Side-chain requirements for a minibinder against a Bacteroidota dehydratase

A site that combines a β-strand with hydrophobic loops and charged helical residues poses a mixed chemical problem. A partner must replace the water around backbone amides and carbonyls, cover nonpolar side chains, and avoid burying charges without compensation. Here the site belongs to a 3-hydroxymyristoyl/3-hydroxydecanoyl-(acyl carrier protein) dehydratase from Bacteroidota, and the partner is a 63-residue minibinder. All structures are computed models of the complex, and the binding outcomes are predictions drawn from them rather than measurements.

Target sequence: MITKDILPFIPQRAPFVMIDALLYVDDTTARTSFKAKADNVFNEDGFLAEAGLLENIAQTAAVGAGYNALKQGKPAPLGYIAAVKNFEVFSLPAINSEFITEIVTTGHVMNMQLISGKIVLKEELIAQCEMRIFIEPEVS

Starting binder sequence: RRYDLELAGPTIDADGNVTFEDSDITGTVRIAEYNPELNVLTALVEAIDDDDRFPVVLTLAVR

This is the structural model for those sequences.
């Protein structure tokens, strides 16, 4: 486990924080945990909606990028989802279920980070996608 | 089921209407959070694409 202090690494604040802990990070990979409570904005009838899973994947990439940038003495980059490819949801996690998300960076093209993301609950894959994240250039 | 989303180039107007640069998706903001330290808006948008309605989250710099 790396840290539970997520806010330094992402721009989102309540009610949109979708990460509880950063568990692992290297140059290409980030892994996080999250447990949605009943008051989560994506709670639909006791289950976390697809949009919440997608945002959790995006924030996992953002936390990884933010951690790596801050480790080098650079500000956390601002990124946002430009495209989602092959988004599949096999099941929705119940509220209060803890799940693990892992992203792997598969490439960079100009200002785009390309990632592959997977969400696992109780050793079962529940969602996956490929995602293109636009990284806003540092401009001062 | 498996699907794709094109979400590049979002614009949110003063009334909360959302459009995208390279997509027919439109939407309306339901919940938004502004981060004044970073000048960033995060919004839950009810998006519409050819009569399909779905939520999506956008994060974007305020201009």
């Amino acid at each position: 486990m790396i840290t539970k202090d997520i806010l330094p690494f992402i721009p989102q604040r309540a009610p949109f924080v979708m990460i509880d802990a950063l568990l692992y990070v290297d140059d290409t990979t980030a892994r996080t945990s999250f447990k949605a409570k009943a008051d989560n904005v994506f709670n639909e009838d006791g289950f976390l909606a697809e949009a919440g899973l997608l945002e959790n994947i995006a924030q996992t990439a953002a936390v990884g990028a933010g951690y790596n940038a801050l480790k080098q003495g650079k500000p956390a980059p601002l990124g946002y989802i430009a495209a989602v490819k092959n988004f599949e949801v096999f099941s929705l996690p119940a509220i209060n279920s803890e799940f693990i998300t892992e992203i792997v960076t598969t490439g960079h093209v100009m200002n785009m980070q390309l990632i592959s993301g997977k969400i696992v609950l109780k050793e079962e894959l529940i969602a996956q996608c490929e995602m293109r994240i636009f990284i806003e250039p540092e401009v001062s | 089921r498996r699907y794709d989303l094109e979400l590049a180039g979002p614009t949110i107007d003063a009334d909360g209407n959302v459009t995208f640069e390279d997509s027919d998706i439109t939407g309306t903001v339901r919940i938004a959070e502004y981060n004044p330290e970073l000048n960033v808006l995060t919004a839950l948008v009810e998006a519409i694409d050819d009569d399909d309605r779905f939520p999506v989250v956008l994060t974007l710099a305020v201009r």

In the starting model, the binder's first strand and the following loop run along the target from Ile81 to Glu88. Its fourth, fifth and sixth strands face the target loops bearing Pro11, Phe16 and Phe42, along with the helical Ala51 and Glu55. Each mutant is made from, and compared with, the current lead, which is initially this starting design.

The first mutant combines Glu33Leu, Val40Leu and Val57Leu, in the fourth, fifth and sixth strands. Glu33 hydrogen-bonds to the backbone of target Arg13 and lies against Arg13, Pro15 and Phe16. Val40 touches target Pro11 and Leu78, and Val57 touches target Phe42 and Glu55. In predicted binding, this mutant underperforms the current lead and is set aside. It cannot be placed reliably on the target, so its contacts are unknown. Losing a polar group or exchanging strand-favoring valines for bulkier leucines could each contribute.

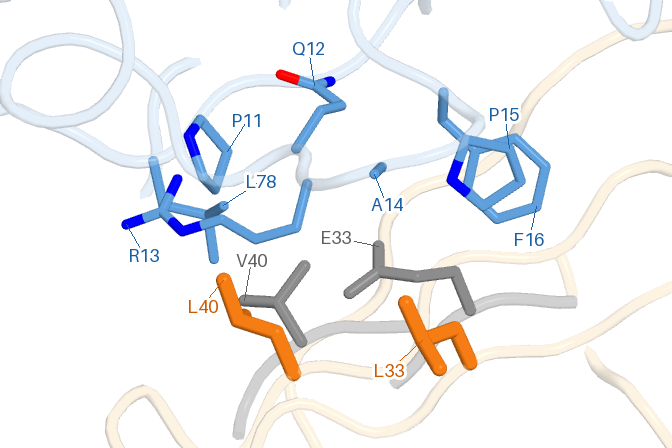
Glu33Leu and Val40Leu near target Pro11, Arg13, Phe16 and Leu78, with old side chains in gray, new ones in orange and target residues in blue. Dashes in these pictures mark polar contacts in a single prediction; the text counts only contacts that most of the models share.

Arg2Glu, Leu7Ala and Ala61Arg come next. In the first strand, Arg2 rests on target Asn86 and Glu88. The loop residue Leu7 covers target Ile81 and pairs with the backbone of Ala82, while Ala61, in the sixth strand, only grazes target Leu78 and Glu136. With these substitutions in place, the binder is predicted to underperform the current lead, which stays. The binding geometry is uncertain, but an acid beside target Glu88 may be repelled, and alanine offers Ile81 little surface.

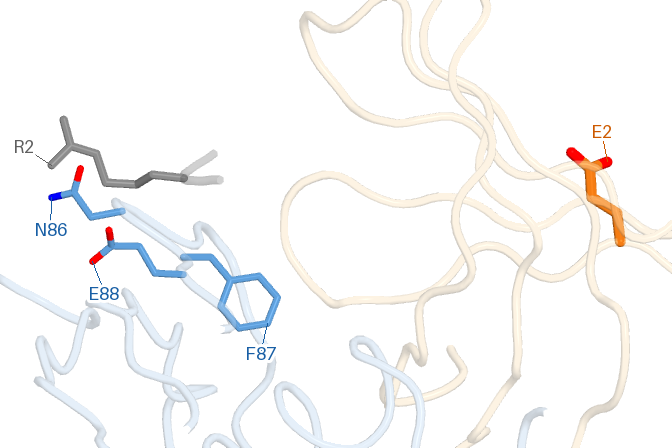
Arg2Glu beside target Asn86, Phe87 and Glu88, with the mutant superimposed on the earlier design's pose.

Another mutant carries Leu5Phe, Leu7Gly and Leu38Ile. Leu5, in the first strand, both touches target Val84 and pairs with its backbone. Leu7 meets target Ile81 and Ala82, and Leu38 reaches from a loop to target Pro11. If the binder acquires all three substitutions, the complex is expected to be far less stable, so none is kept. No dependable arrangement emerges. A bulky ring and a flexible glycine so close together might disturb the pairing with the target strand.

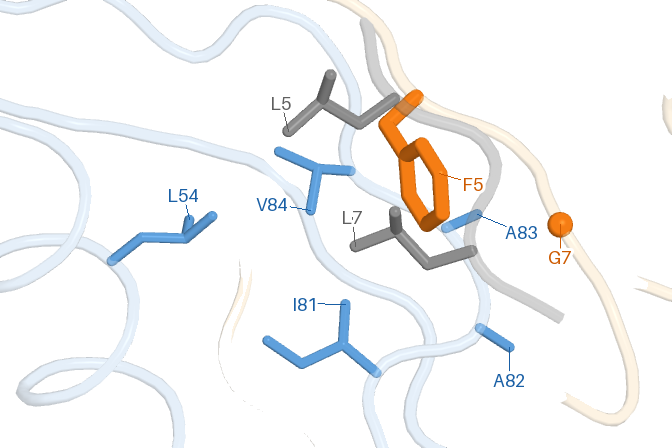
Leu5Phe and Leu7Gly with target Leu54 and Ile81 through Val84.

Arg2Lys, Asp4Leu and Leu44Val involve both regions of the interface. Arg2 lies against target Asn86 and Glu88, and Asp4 touches target Lys85 while hydrogen-bonding to the Asn86 backbone. Leu44, in the fifth strand, meets target Phe16. The combination is predicted to reduce affinity greatly and is dropped. Its contacts cannot be assigned, although leucine cannot supply aspartate's side-chain hydrogen bond, and valine may fall short of Phe16.

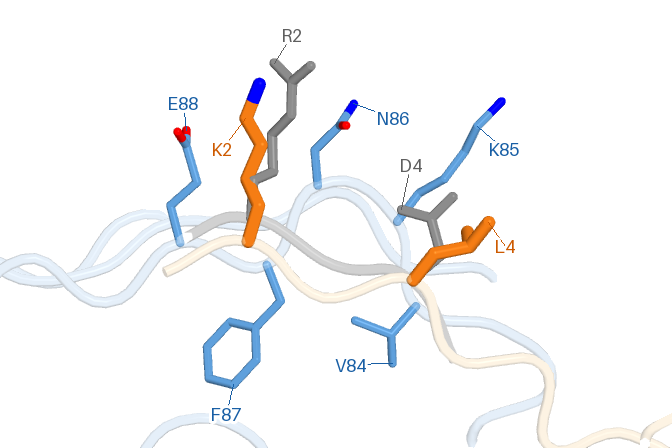
Arg2Lys and Asp4Leu opposite target Val84 through Glu88.

Tyr3Arg, Asp4Arg and Glu6Val all fall in the first strand. Tyr3 hydrogen-bonds to target Glu50 and engages Phe87 through both packing and backbone pairing. Asp4 meets target Lys85 and Asn86, and Glu6 forms a salt bridge with that lysine. The computed binding outlook is negative, and the lead is unchanged. Arg3 forms a salt bridge with target Glu50 and pairs with the Asn86 and Phe87 backbone, but Arg4 and Val6 scarcely reach the target. Binder Arg1 also loses its salt bridge to target Glu50, and Ala8 its backbone bond to target Ala82. These losses, together with the removal of the acids around Lys85, probably outweigh the gains.

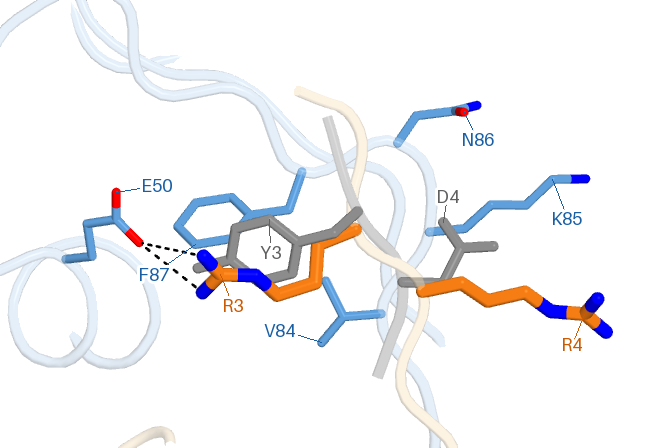
Tyr3Arg and Asp4Arg with target Glu50 and Val84 through Phe87.

Arg1Pro alone replaces the N-terminal residue, which forms a salt bridge with target Glu50. The mutant's predicted binding parallels that of the current lead, and it is not adopted. Pro1 only brushes target Phe87, Glu88 and Val89. The salt bridge therefore seems to be worth little, as is common at a mobile chain end.

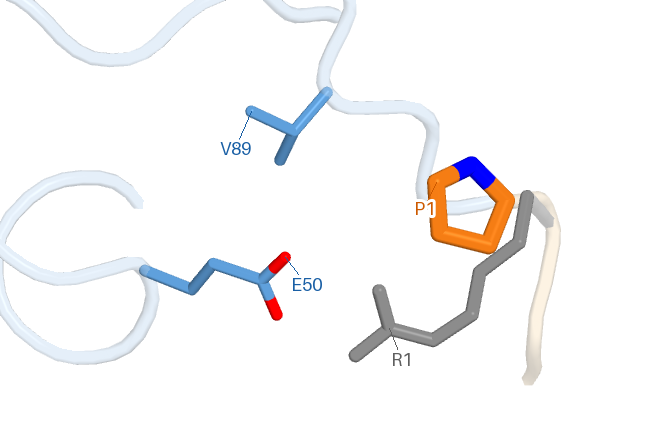
Arg1Pro near target Glu50 and Val89.

The next mutant joins Tyr3Asn, Asp4Ile and Val57Asn. Tyr3 contacts target Glu50 and Phe87, Asp4 contacts target Lys85 and Asn86, and Val57 sits against target Phe42 and Glu55. With these changes, the modelled binder appears to fall far short of the current lead and is discarded. Its position on the target is unresolved. Small polar asparagines are plausibly poor partners for the two phenylalanines, though the loss of Asp4 may matter as well.

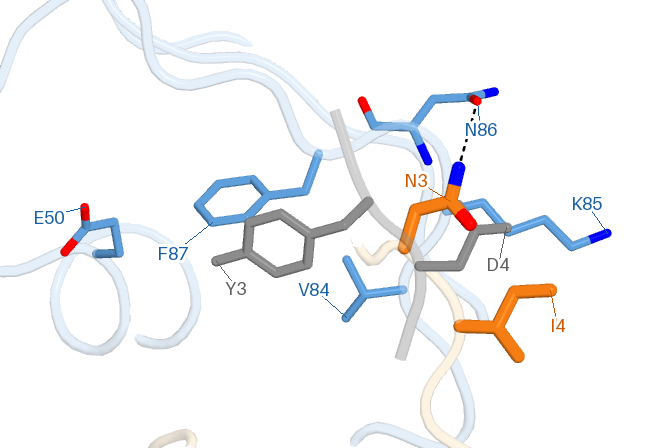
Tyr3Asn and Asp4Ile with target Glu50 and Val84 through Phe87.

Leu5Asn changes only the residue that touches and pairs with target Val84. Assuming the binder acquires it, the complex is predicted to be less stable, so leucine stays. The model gives no trustworthy placement. Asparagine retains the backbone groups needed for pairing, which suggests that the cost lies in its polarity or its weaker preference for a strand.

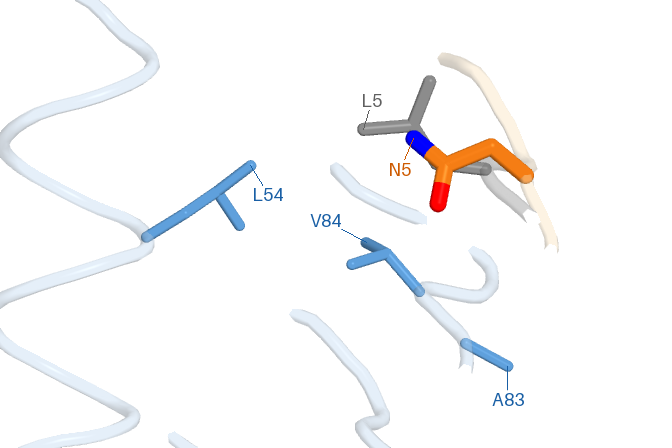
Leu5Asn beside target Leu54, Ala83 and Val84.

Leu7Arg is then combined with Ile31Val and Val57Ile. Leu7 meets target Ile81 and Ala82, Ile31 in the fourth strand covers target Phe16 and Val41, and Val57 touches target Phe42 and Glu55. This set is computed to be strongly affinity-reducing and is not retained. No contacts can be read with confidence. Placing a charge against Ile81 is the most drastic chemical change, but its effect cannot be separated from those of the two conservative substitutions.

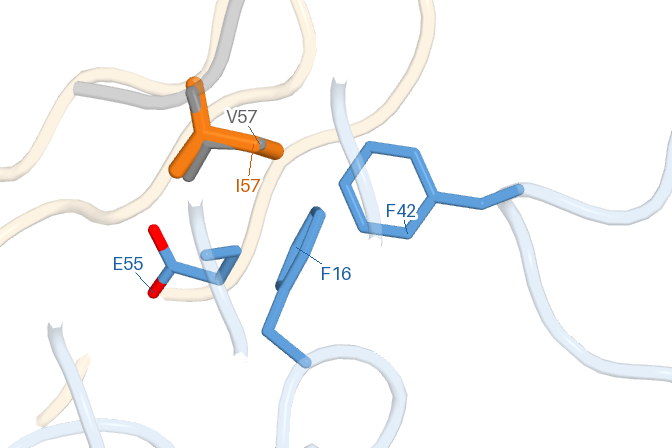
Val57Ile among target Phe16, Phe42 and Glu55.

Glu33Asp shortens the side chain that bonds to the backbone of target Arg13 and rests on Arg13, Pro15 and Phe16. The predicted outlook is neutral, and the lead keeps glutamate. Asp33 retains only the Phe16 contact, and the salt bridge from binder Arg1 to target Glu50 also disappears. Neither that bridge nor the bond to Arg13 appears essential.

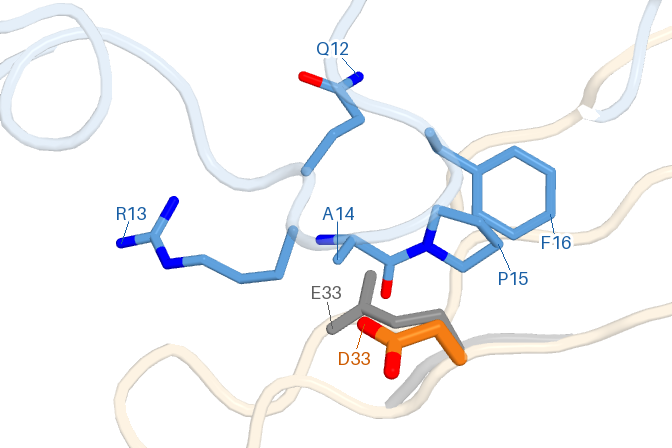
Glu33Asp beside the target loop from Gln12 to Phe16.

Pro55Gly removes a sixth-strand ring that leans on target Ala51. In predicted binding the mutant outperforms the current lead and takes its place. Gly55 makes only glancing contact with Ala51, so the contacts do not explain the gain. Relief of proline's backbone constraint may let the strand settle more comfortably.

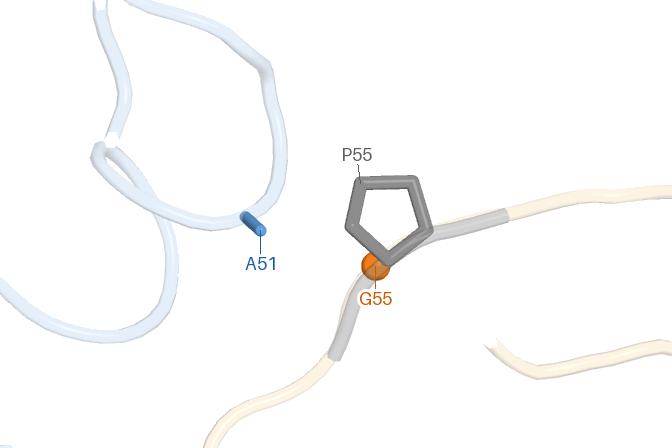
Pro55Gly next to target Ala51.

On this background come Ala8Leu, Ile31Lys and Phe54Leu. The loop residue Ala8 pairs with the backbone of target Ala82, Ile31 covers target Phe16 and Val41, and Phe54, in the sixth strand, has no persistent contact. With all three in place, the binder is predicted to outbind the current lead, and they are carried forward. Leu8 keeps the backbone bond and now nestles against target Tyr80, Ala82, Met112 and Phe134. Lys31 lies on target Pro15, Phe16 and Val41, presumably through its methylene groups, and binder Leu54 reaches target Glu50 and Phe87.

Nearby, Tyr3 gains packing with target Glu50 and backbone pairing with Asn86, and the Gly9 backbone bonds to target Tyr80. In exchange, binder Asp4 and Leu5 lose their packing, and Glu33 loses its bond to target Arg13. Broader nonpolar burial is a likely source of the gain, although no single substitution can be credited.

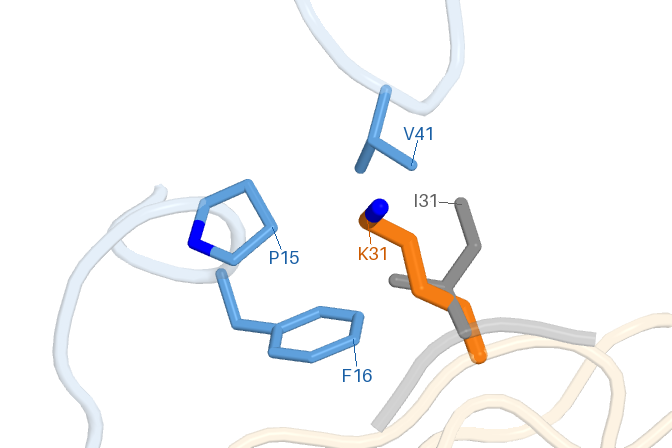
Ile31Lys with target Pro15, Phe16 and Val41.

Leu7Val, Leu44Tyr and Leu54Met replace three binder leucines. In the current lead, Leu7 meets target Ile81 and Ala82, Leu44 meets target Phe16 and Phe42, and Leu54 meets target Glu50 and Phe87. Should the binder acquire these substitutions, the complex is expected to be much less stable, so the leucines remain. Val7 keeps the same partners and Tyr44 adds target Ala51, but Met54 has no lasting contact. Tyr3 no longer lies against target Glu50, and Leu8 loses target Tyr80 and its backbone bond to Ala82. A new salt bridge from Arg30 to target Glu44 and renewed packing of Asp4 on target Lys85 apparently fail to compensate. The spread of these changes suggests that the binder shifts on the site.

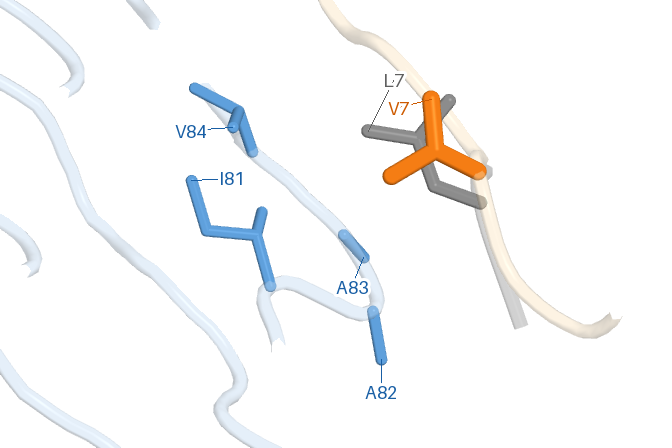
Leu7Val opposite target Ile81 through Val84.

A further mutant carries Glu33Gln, Thr42Ser and Arg63Pro. Glu33 now touches target Pro15 and Phe16, Thr42 in the fifth strand touches the same Phe16, and the C-terminal Arg63 has no consistent partner. The set is predicted to enhance affinity, and this mutant becomes the current lead. Gln33 keeps the existing contacts and recovers both packing on target Arg13 and the hydrogen bond to its backbone. Ser42 still meets target Phe16, binder Val57 now does too, and Pro63 remains unengaged. An amide can donate a hydrogen bond to a backbone carbonyl, which may help. However, Glu33Asp loses the Arg13 bond without evident cost, and the other two substitutions may share in the gain.

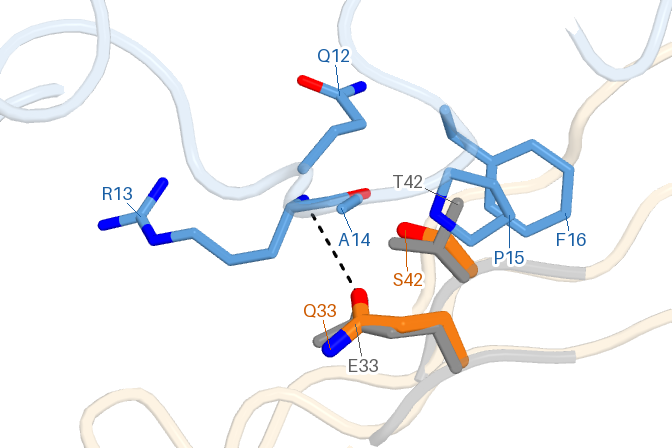
Glu33Gln and Thr42Ser beside target Gln12 through Phe16.

Leu5Pro alters the first-strand residue that pairs with the backbone of target Val84. The computed outlook is strongly negative, and the substitution is rejected. Pro5 keeps a backbone bond with Val84 and adds packing against it, while Asp4 regains contact with target Lys85. However, Arg2 loses its packing on target Glu88, and Tyr3 loses both its hydrogen bond and its packing with target Glu50. Proline probably distorts the strand and displaces its neighbors. Like asparagine at this position, it is a poor strand former.

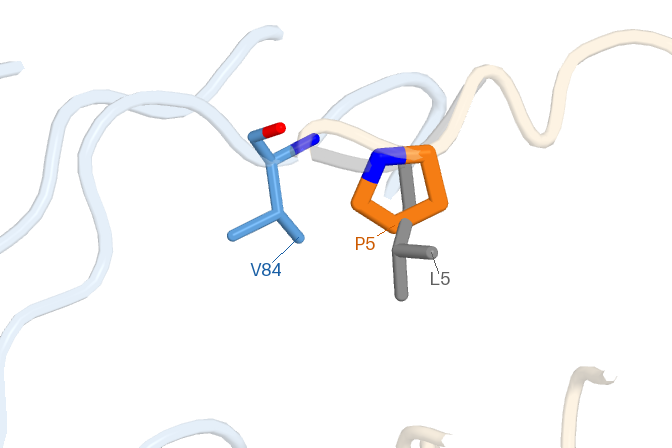
Leu5Pro next to target Val84.

Asn17Arg, Ile48Val and Ala61Pro lie in the third, fifth and sixth strands. Asn17 and Ile48 have no sustained contact with the target, and Ala61 just skims target Leu78. The mutant's predicted binding parallels that of the current lead, which is retained. Pro61 rests on target Glu136, while the other two remain unengaged, consistent with positions peripheral to binding.

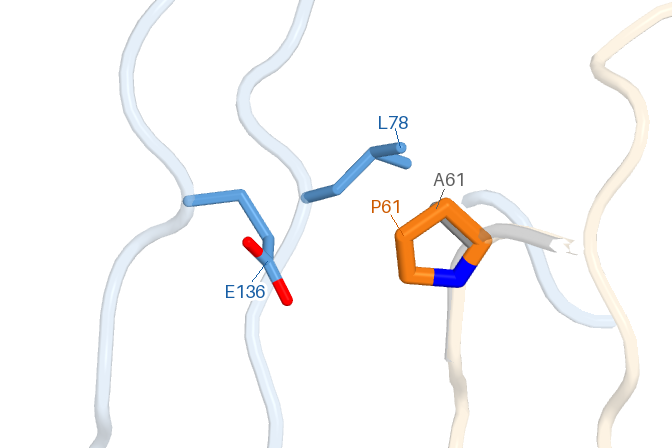
Ala61Pro with target Leu78 and Glu136.

The best design overall thus carries Ala8Leu, Ile31Lys, Glu33Gln, Thr42Ser, Phe54Leu, Pro55Gly and Arg63Pro. It is predicted to bind far better than the starting design, and its interface is modelled with confidence.

Final binder sequence: RRYDLELLGPTIDADGNVTFEDSDITGTVRKAQYNPELNVLSALVEAIDDDDRLGVVLTLAVP

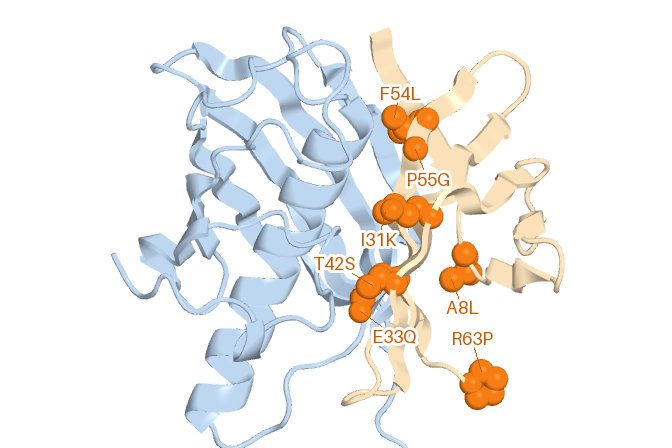
The whole final complex, with the target in pale blue, the binder in pale orange and the side chains that differ from the start as orange spheres.

The predictions favor a binder whose residues 3 to 9 hydrogen-bond along the target strand from Tyr80 to Phe87. The preferred segment has tyrosine at position 3 for target Glu50 and Phe87, acids at 4 and 6 near target Lys85, and a strand-compatible leucine at 5. Leucines at 7 and 8 cover target Ile81 and the patch formed by Tyr80, Met112 and Phe134, while arginine at 2 complements target Glu88.

Across the rest of the binder, the models favor aliphatic side chains at 44 and 57 against target Phe16 and Phe42, and at 38 and 40 against target Pro11 and Leu78. Lysine at 31, glutamine at 33 and a small residue at 42 surround target Phe16, and binder Asn35 and Thr59 hydrogen-bond to the same loop. Leucine at 54 fits against target Glu50, Leu54 and Phe87, with glycine preferred to proline at 55. Binder positions 1, 17, 48, 61 and 63 appear tolerant.

The clearest things to avoid are proline and asparagine at position 5. Most other preferences rest on grouped substitutions or modelled contacts and are less certain. With that reservation, the predictions also disfavor removing the first strand's acids, shrinking or charging position 7, placing small polar residues against the target's phenylalanines, and changing the size of the side chains at 44 and 57.